The surface that this antibody Fv covers on mesenchymal stem cell protein DSCD75, from Moraxellaceae, is a largely hydrophobic patch formed by a helix, the loop that follows it and neighbouring strands. Every structure and outcome described here reflects a computed view of the interface, and none is a laboratory measurement.

The target sequence is: MVVAGSTIQYRKRIRAFEKVTLKTKIVGIDARWMYIEQSMWVKGKPCSSALLRTGVTEGGRVIDTSRVLTALGQSEWELPPTGYVAEWIVSDADRPWPPVA

The starting design is: VH: QVQLVQSGAEVKKPGSSVKVSCKASGGSSGIYAFSWVRQAPGQGLEWMGGIIPIIAFTNYAQKFQGRVTITADESTSTAYMELSSLRSEDTAVYYCARTEGEGLLKPKTSGVALPIWGQGTTVTVSS VL: QSALTQPASVSASPGQSITISCTGTSSDVKLIKKISWYQQHPGKAPKLLIFDVSKRPSGVSHRFSGSKSGNTASLTISGLQAEDEADYYCASLGKNFPWVFGTGTKVTVL

Structure prediction before any mutation:
């Protein structure tokens, strides 16, 4: 699995030695990428939230999500990116490569 | 080819927790899902939850939400199920089961079946 | 989640054929399309017999066959033998990865 992009919000400081619960949810699937929301929680309160663009790899190449879903018995599952996920995808596609800085 | 070996039987008091392990051997690779299924004495099979390690995804049956935690350690090919706040009605045999992995030349179940089962772990909750 | 309903028990004499039904609600036709069947002898883990309604894994006897009609999947055991005395479960993988197991059927060989 590779992470091809990410964005993160930090809302609340996590102090040293606090017990952190990590919550993960798939929030979008397109032809190549699975979009995962991953959040950190302390005592039932959210501290940060990341949105990740992830891909499953085989032989060093990202494989189509249709193959991943078929292997999981979920070939009919559709979760197209919507809302803030879709807007992030559009916005992130405009970032220059190579970078201007 | 893939075998699942579970940890041994446990006797627990009400209110405590139990953590059962399930170790895969025989070439555990590709895209697969673990499921935990329990069976109380004289009862049917009851799905508790599952994990898809490669995408770090877990899902729990609503009945167990808040009491069950399912994890996996890919370095040891081991899945875990922890059930907290145990009650006498949690007395059961706990099975792990797994789908086939992708990348093996098995034209088989493609995730729509559970072909691979552990031997079961008896958990007895007694007052 | 939806239940898959099976008869509680079925019995027949050696050599006969039996059929075990697995019925979903009318809203669960998609579950029936992906039914798998499991055999469980006392004290043993379930063993996969049939998947994807009618496909048989290698090593499973041709005496076991699966079918569906409408909102009901069926397992047929032909040429019933003493070792077929066991519990039988249908199951299906639902949307978003939950497994739904049928209520189970005890098969008795008379």
């Amino acid at each position: 699995m590779v992470v091809a992009g990410s964005t993160i919000q930090y809302r609340k400081r996590i102090r040293a030695f606090e017990k952190v619960t990590l919550k993960t949810k798939i929030v979008g699937i397109d032809a190549r990428w699975m979009y995962i929301e991953q959040s950190m929680w302390v005592k039932g309160k959210p501290c940060s939230s990341a949105l990740l663009r992830t891909g499953v790899t085989e032989g060093g190449r990202v494989i189509d999500t249709s193959r991943v879903l078929t292997a999981l018995g979920q070939s009919e599952w559709e979760l197209p990116p919507t809302g803030y996920v879709a807007e992030w995808i559009v916005s992130d596609a405009d970032r220059p490569w190579p970078p201007v800085a | 080819q893939v075998q699942l070996v579970q940890s041994g039987a446990e006797v627990k008091k009400p209110g405590s927790s139990v953590k059962v392990s399930c170790k895969a051997s025989g070439g555990s690779s590709g895209i697969y899902a673990f499921s935990w299924v329990r069976q109380a004495p004289g009862q049917g099979l009851e799905w508790m939850g599952g994990i898809i390690p490669i995408i770090a995804f877990t899902n729990y049956a609503q009945k167990f939400q808040g009491r069950v935690t399912i994890t996996a350690d890919e370095s040891t090919s081991t899945a875990y199920m922890e059930l907290s706040s145990l009650r006498s009605e949690d007395t059961a045999v706990y099975y792990c089961a797994r789908t086939e992995g992708e990348g093996l030349l098995k034209p088989k179940t493609s995730g729509v079946a559970l072909p691979i089962w552990g031997q079961g772990t008896t958990v007895t909750v007694s007052s | 989640q939806s239940a898959l309903t099976q008869p509680a028990s079925v019995s027949a004499s050696p050599g006969q054929s039996i059929t075990i039904s697995c019925t979903g609600t009318s809203s669960d036709v998609k579950l029936i399309k992906k039914i798998s069947w499991y055999q469980q002898h006392p004290g043993k883990a379930p063993k996969l017999l049939i998947f994807d309604v009618s496909k048989r894994p290698s090593g499973v006897s041709h005496r076991f066959s699966g079918s569906k009609s409408g909102n009901t999947a069926s397992l047929t055991i032909s040429g019933l033998q003493a070792e077929d005395e066991a519990d039988y479960y249908c199951a299906s993988l639902g949307k978003n990865f939950p497994w739904v197991f049928g209520t189970g059927t005890k098969v008795t060989v008379l």

Binder residues are marked heavy or light, and unmarked residues belong to the target. Numbering is sequential along each chain. At the start, heavy Ile31 and heavy Ile52 meet the helix around Leu72, heavy Ile55 and heavy Phe57 lie against the strands, and light CDR3 holds the loop from Gly73 to Trp77.

The first step puts threonine in place of heavy Ala56, which grazes Thr24, and valine in place of light Asn96, which hydrogen bonds to Gln74 and Trp77. This binder is predicted to bind about as strongly as the starting design, which is retained. Threonine remains peripheral. Valine keeps the backbone bond to Gln74 and rests against Trp77 without bonding to it, while light Phe97 loses its packing. The contacts do not explain why these losses cost so little.

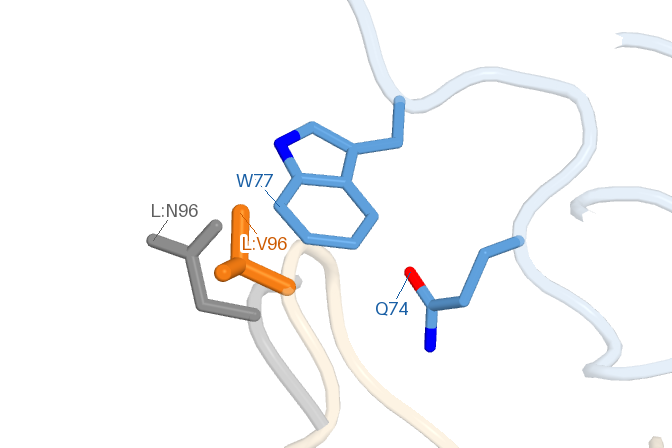
Valine in place of light Asn96 is shown beside Gln74 and Trp77, with the old side chain gray, the new one orange and target residues blue. In every panel, a dashed line is a polar contact in that particular model; only those that persist from model to model count as bonds in the text.

The next step combines asparagine in place of heavy Ile54, which brushes Met1 and Val56, with leucine in place of light Phe97, whose ring sits among Leu72, Gln74 and Trp77. Binding probably deteriorates, and the pair is dropped. Asparagine only skims Met1, and leucine hardly reaches Gln74. A broad ring may fill this space better than a branched side chain, although the polar asparagine could share the blame.

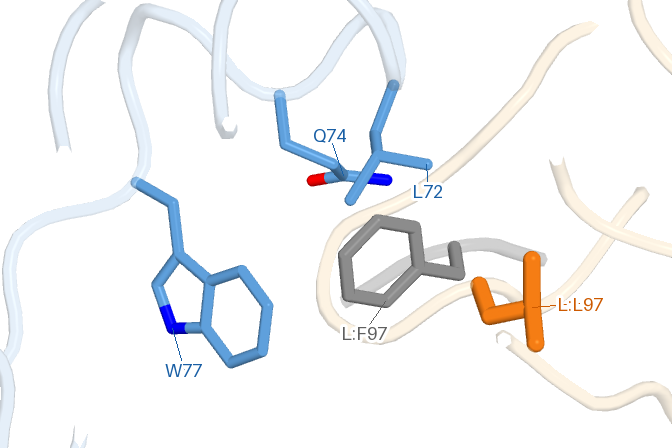
Leucine in place of light Phe97 is shown with target Leu72, Gln74 and Trp77.

Alanine in place of heavy Gly111 alters a CDR3 residue in faint contact with Ala71, Leu72 and Gly73. The result is modelled as a looser binder, so glycine stays. Alanine makes only glancing contacts, and the backbone hydrogen bond between heavy Ser110 and Gly73 disappears. Even a methyl group may disturb the way this loop fits the end of the helix.

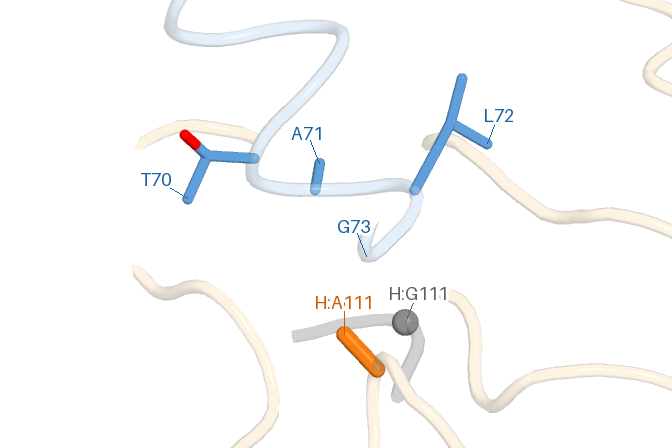
Alanine in place of heavy Gly111 is shown with target Thr70, Ala71, Leu72 and Gly73.

Phenylalanine in place of heavy Tyr32, which grazes Leu72, comes with methionine in place of heavy Ser110, the backbone partner of Gly73. The prediction is worse binding, and neither is kept. Neither new residue contacts the target steadily, so the added hydrophobicity apparently goes unused. Their separate effects are unknown.

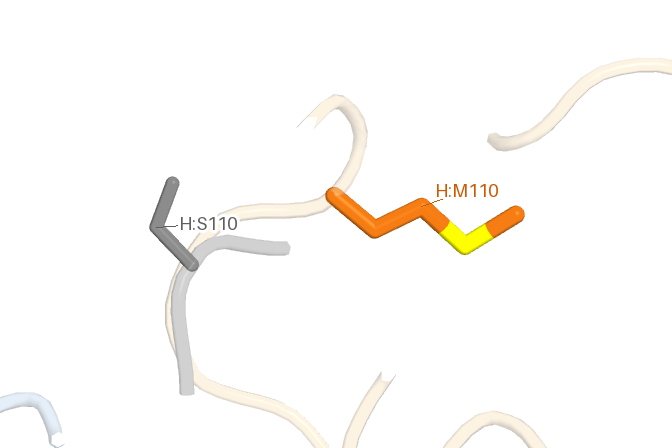
Methionine in place of heavy Ser110 is shown with the old binder laid onto the new pose and no target residue near enough to draw.

Leucine in place of heavy Ile55, which lies against Met34, is paired with proline in place of light Lys95, which scarcely reaches Gln74 and Trp77. With these mutations the modelled binder appears to hold the target more tightly, and it becomes the best design so far. Leucine preserves the Met34 contact, and proline settles against Trp77. Light Leu93 also gains Gln74, light Phe97 gains Ile26, and heavy Val112 gains Gly73. Proline plausibly offers the indole a compact nonpolar surface while stiffening light CDR3, but the credit belongs to the pair.

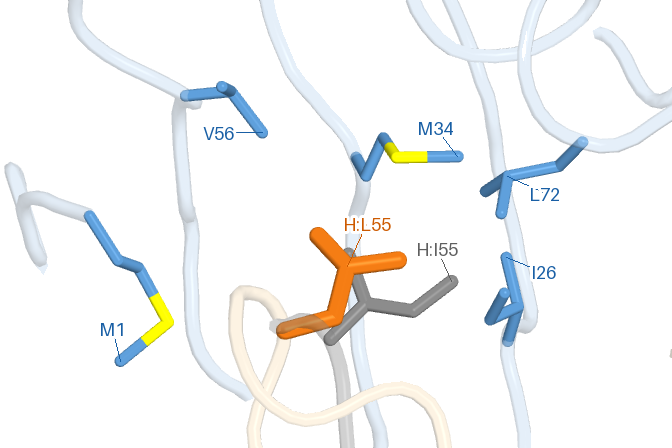
Leucine in place of heavy Ile55 is shown with target Met1, Ile26, Met34, Val56 and Leu72.

Glutamine in place of light Pro95 and valine in place of light Asn96 change two neighbours of Trp77. The predicted outcome is a loss of affinity, and both are discarded. The new residues still meet Trp77, and valine bonds to Gln74 through its backbone, but light Phe97 loses Ile26 and Leu72. Since this valine is tolerated in the first step, suspicion falls on the removal of proline, which may help position the phenyl ring.

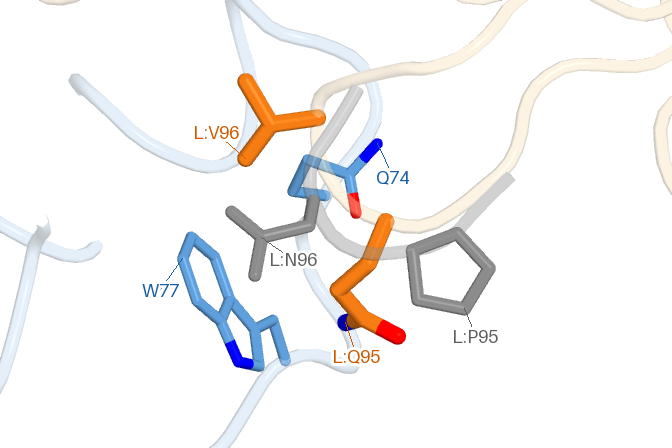
Glutamine in place of light Pro95 and valine in place of light Asn96 are shown with target Gln74 and Trp77, the old binder overlaid on the new pose.

Valine in place of heavy Ile31 shortens a side chain nestled against Val68, Ala71 and Leu72. This binder is predicted to bind far more weakly than the best design so far, so isoleucine remains. Valine keeps Ala71 and Leu72 but misses Val68, and light Phe97 loses Ile26, Leu72 and Gln74. The full length of isoleucine may help seat the helix for both chains.

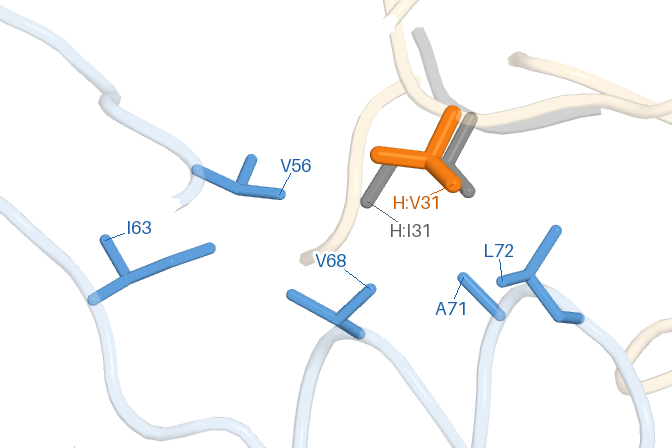
Valine in place of heavy Ile31 is shown with target Val56, Ile63, Val68, Ala71 and Leu72.

Glycine in place of heavy Val112 removes a side chain that rests on Gly73. Predicted binding improves, and the mutation is carried forward. Glycine only brushes Gly73 and heavy Ser110 loses its backbone bond there, while heavy Glu102 gains contact with Ala71. That bond is evidently dispensable, and a more flexible CDR3 may lie more easily along the helix.

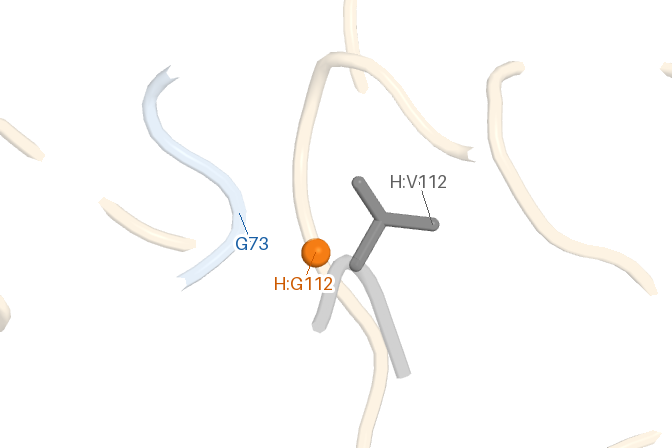
Glycine in place of heavy Val112 is shown with target Gly73.

The following step puts asparagine in place of heavy Phe57, which now spans Thr24, Lys25 and Ile26, and tyrosine in place of heavy Ser110, which has no stable contact. The result is modelled as a much looser binder and is set aside. Asparagine retains only Ile26, tyrosine finds no partner, and the pose shifts, with heavy Ile31 losing Val68 and Ala71. Removal of the ring from the strand is a likely cause, though the step does not isolate it.

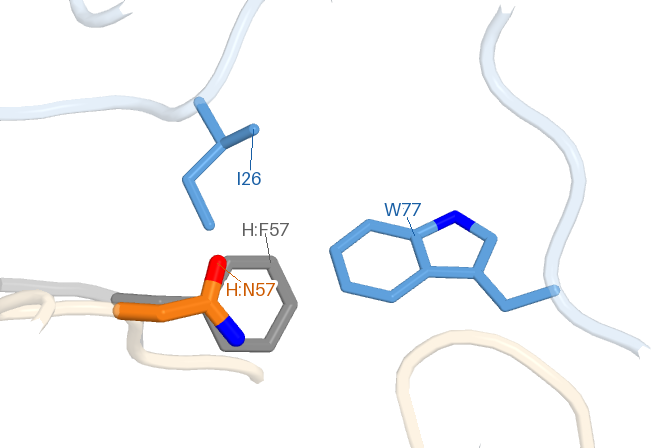
Asparagine in place of heavy Phe57 is shown with target Ile26 and Trp77, the old binder overlaid on the new pose.

Serine in place of that same heavy Phe57 accompanies aspartate in place of heavy Glu102, which touches Ala71 and forms a salt bridge with Arg67 but lies near the like charge of Glu58. Far worse binding is expected, and neither mutation is kept. Serine only grazes Ile26 and Trp77, aspartate makes no steady contact, and the pose shifts again. Heavy Thr58 loses its backbone bond to Thr24, and heavy Gln65 leaves Lys23. This fits an anchoring role for the ring, although the shorter acid may contribute.

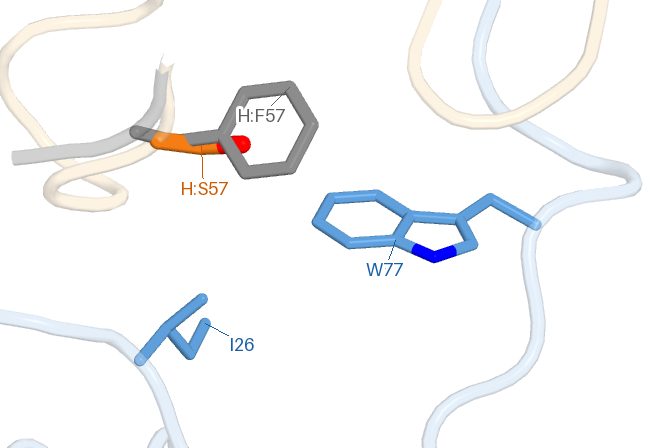
Serine in place of heavy Phe57 is shown with target Ile26 and Trp77, the old binder overlaid on the new pose.

Glutamate in place of heavy Ile31, now among Val56, Val68, Ala71 and Leu72, is joined by asparagine in place of light Gly94, whose backbone bonds to Gln74. In the prediction the binder appears to hold the target far less tightly, and the pair is dropped. The complex is too uncertain for new contacts to be assigned. Burying a charge among nonpolar residues is probably costly, and replacing glycine may also strain light CDR3.

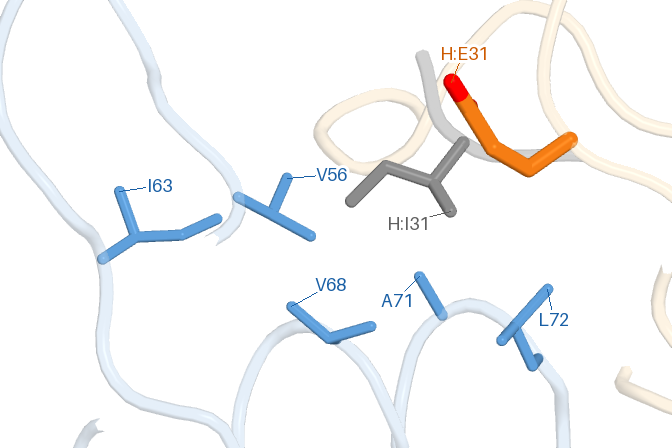
Glutamate in place of heavy Ile31 is shown with target Val56, Ile63, Val68, Ala71 and Leu72.

Another step puts serine in place of heavy Phe34, which has no steady target contact, and serine in place of heavy Glu102, the neighbour of Glu58, Arg67 and Ala71. The predicted outcome is a gain of affinity, making this the best design so far. Heavy Ser102 keeps Ala71 and gives up both the salt bridge and the repulsion. Heavy Leu104 now meets Ile63 and Val68, and heavy Pro107 meets Arg67, while heavy Ile31 releases Val68 and Ala71. A small neutral residue may let CDR3 cover more of the helix, but heavy Ser34 could also act indirectly.

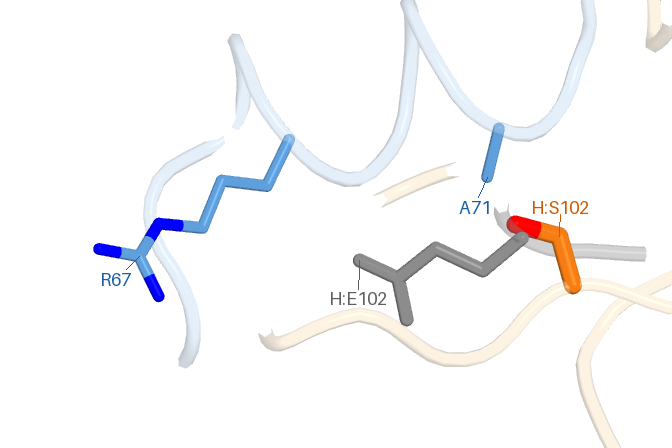
Serine in place of heavy Glu102 is shown with target Arg67 and Ala71.

Tyrosine in place of heavy Phe57 adds a hydroxyl to the ring lying across Thr24, Lys25 and Ile26. This binder is computed to bind more weakly, so phenylalanine stays. Tyrosine covers the same residues, but light Asn96 loses its packing against Ile26. The hydroxyl may crowd the place where the two chains meet the strand.

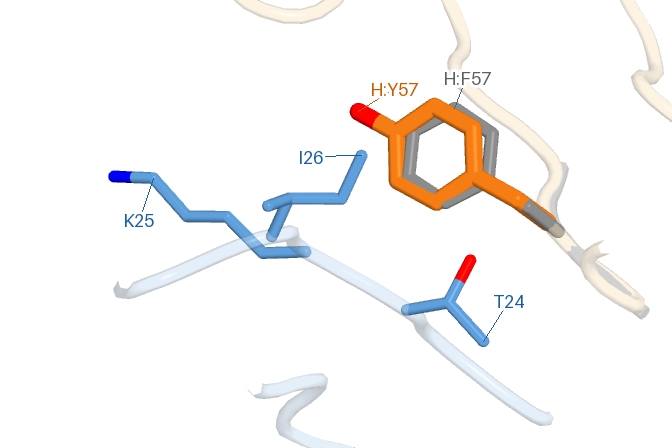
Tyrosine in place of heavy Phe57 is shown with target Thr24, Lys25 and Ile26.

Leucine in place of light Asn96 changes a residue that now touches Ile26 and Trp77 and hydrogen bonds to the Ile26 backbone. Predicted binding deteriorates sharply, and asparagine is retained. Leucine touches both residues but cannot make the bond. Along the same strand, heavy Phe57 loses Lys25, heavy Thr58 loses Thr24 and heavy Gln65 loses Lys23. The amide probably secures this strand, a role it lacks in the starting design, where valine is tolerated.

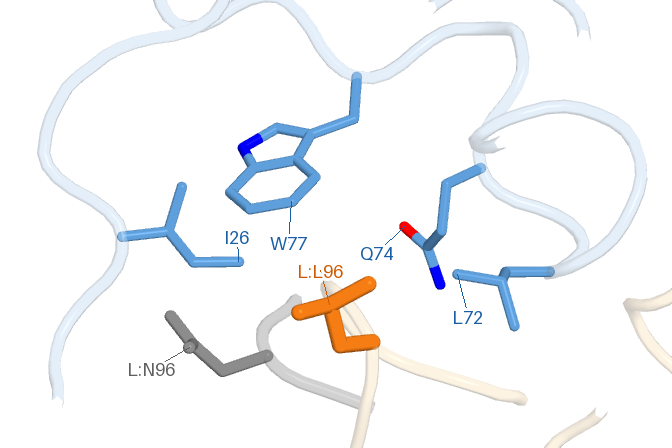
Leucine in place of light Asn96 is shown with target Ile26, Leu72, Gln74 and Trp77, the old binder overlaid on the new pose.

Threonine in place of heavy Ser102 adds a methyl group to a residue resting on Ala71. The result is modelled as about equally tight, and serine stays. Threonine only skims Ala71, and heavy Leu104 and heavy Pro107 lose their recently gained contacts, while heavy Ile31 recovers Val56, Val68 and Ala71. Heavy CDR1 and CDR3 seem able to trade coverage of this surface at little cost.

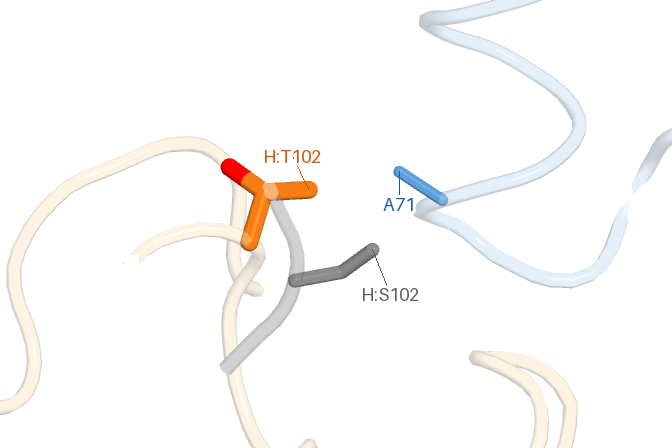
Threonine in place of heavy Ser102 is shown with target Ala71.

Leucine in place of heavy Ile52 moves the branch point of a side chain that abuts Leu72. Worse binding is predicted, and isoleucine is kept. Leucine still meets Leu72, and heavy Ile54 gains Val56, so the contacts do not explain the result.

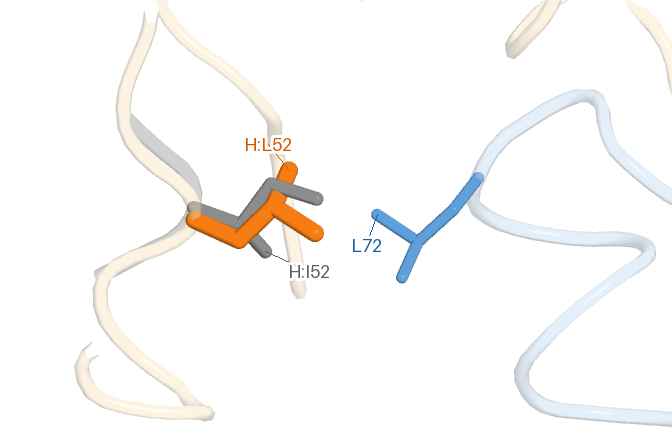
Leucine in place of heavy Ile52 is shown with target Leu72.

The best design overall carries serine in place of heavy Phe34, leucine in place of heavy Ile55, serine in place of heavy Glu102, glycine in place of heavy Val112 and proline in place of light Lys95. It is predicted to bind far better than the starting design, through a confidently modelled interface.

Its sequence is: VH: QVQLVQSGAEVKKPGSSVKVSCKASGGSSGIYASSWVRQAPGQGLEWMGGIIPILAFTNYAQKFQGRVTITADESTSTAYMELSSLRSEDTAVYYCARTEGSGLLKPKTSGGALPIWGQGTTVTVSS VL: QSALTQPASVSASPGQSITISCTGTSSDVKLIKKISWYQQHPGKAPKLLIFDVSKRPSGVSHRFSGSKSGNTASLTISGLQAEDEADYYCASLGPNFPWVFGTGTKVTVL

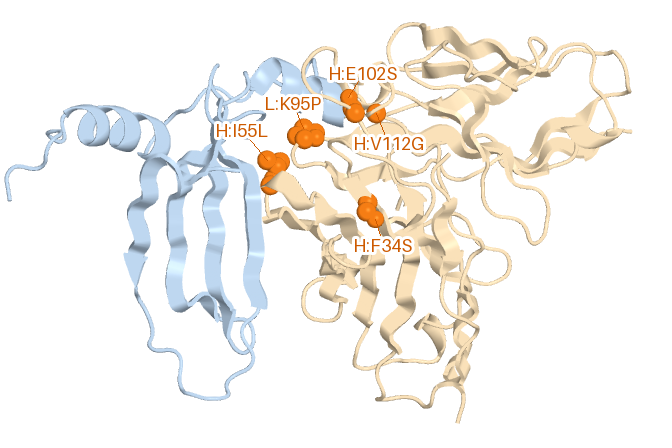
The whole final complex is shown with the target pale blue, the binder pale orange and the side chains that differ from the start as orange spheres.

The predictions favor a binder that joins three parts of the target: the helix around Leu72, the strand around Ile26 and the loop bearing Trp77. At the helix they favor isoleucine at heavy positions 31 and 52, and a heavy CDR3 with a small neutral residue at 102 and glycines at 111 and 112, from which heavy Leu104 and heavy Pro107 reach the surface. At the strands they favor the unsubstituted ring of heavy Phe57, the hydrogen-bonding amide of light Asn96 and an aliphatic residue at heavy position 55 against Met34. At the loop they favor keeping light Gly94, light Pro95 and light Phe97, though this evidence comes from paired mutations. They argue against shortening or charging heavy Ile31, rebranching heavy Ile52, making heavy Phe57 smaller or more polar, enlarging heavy Gly111, and making light Asn96 nonpolar once it bonds to the strand.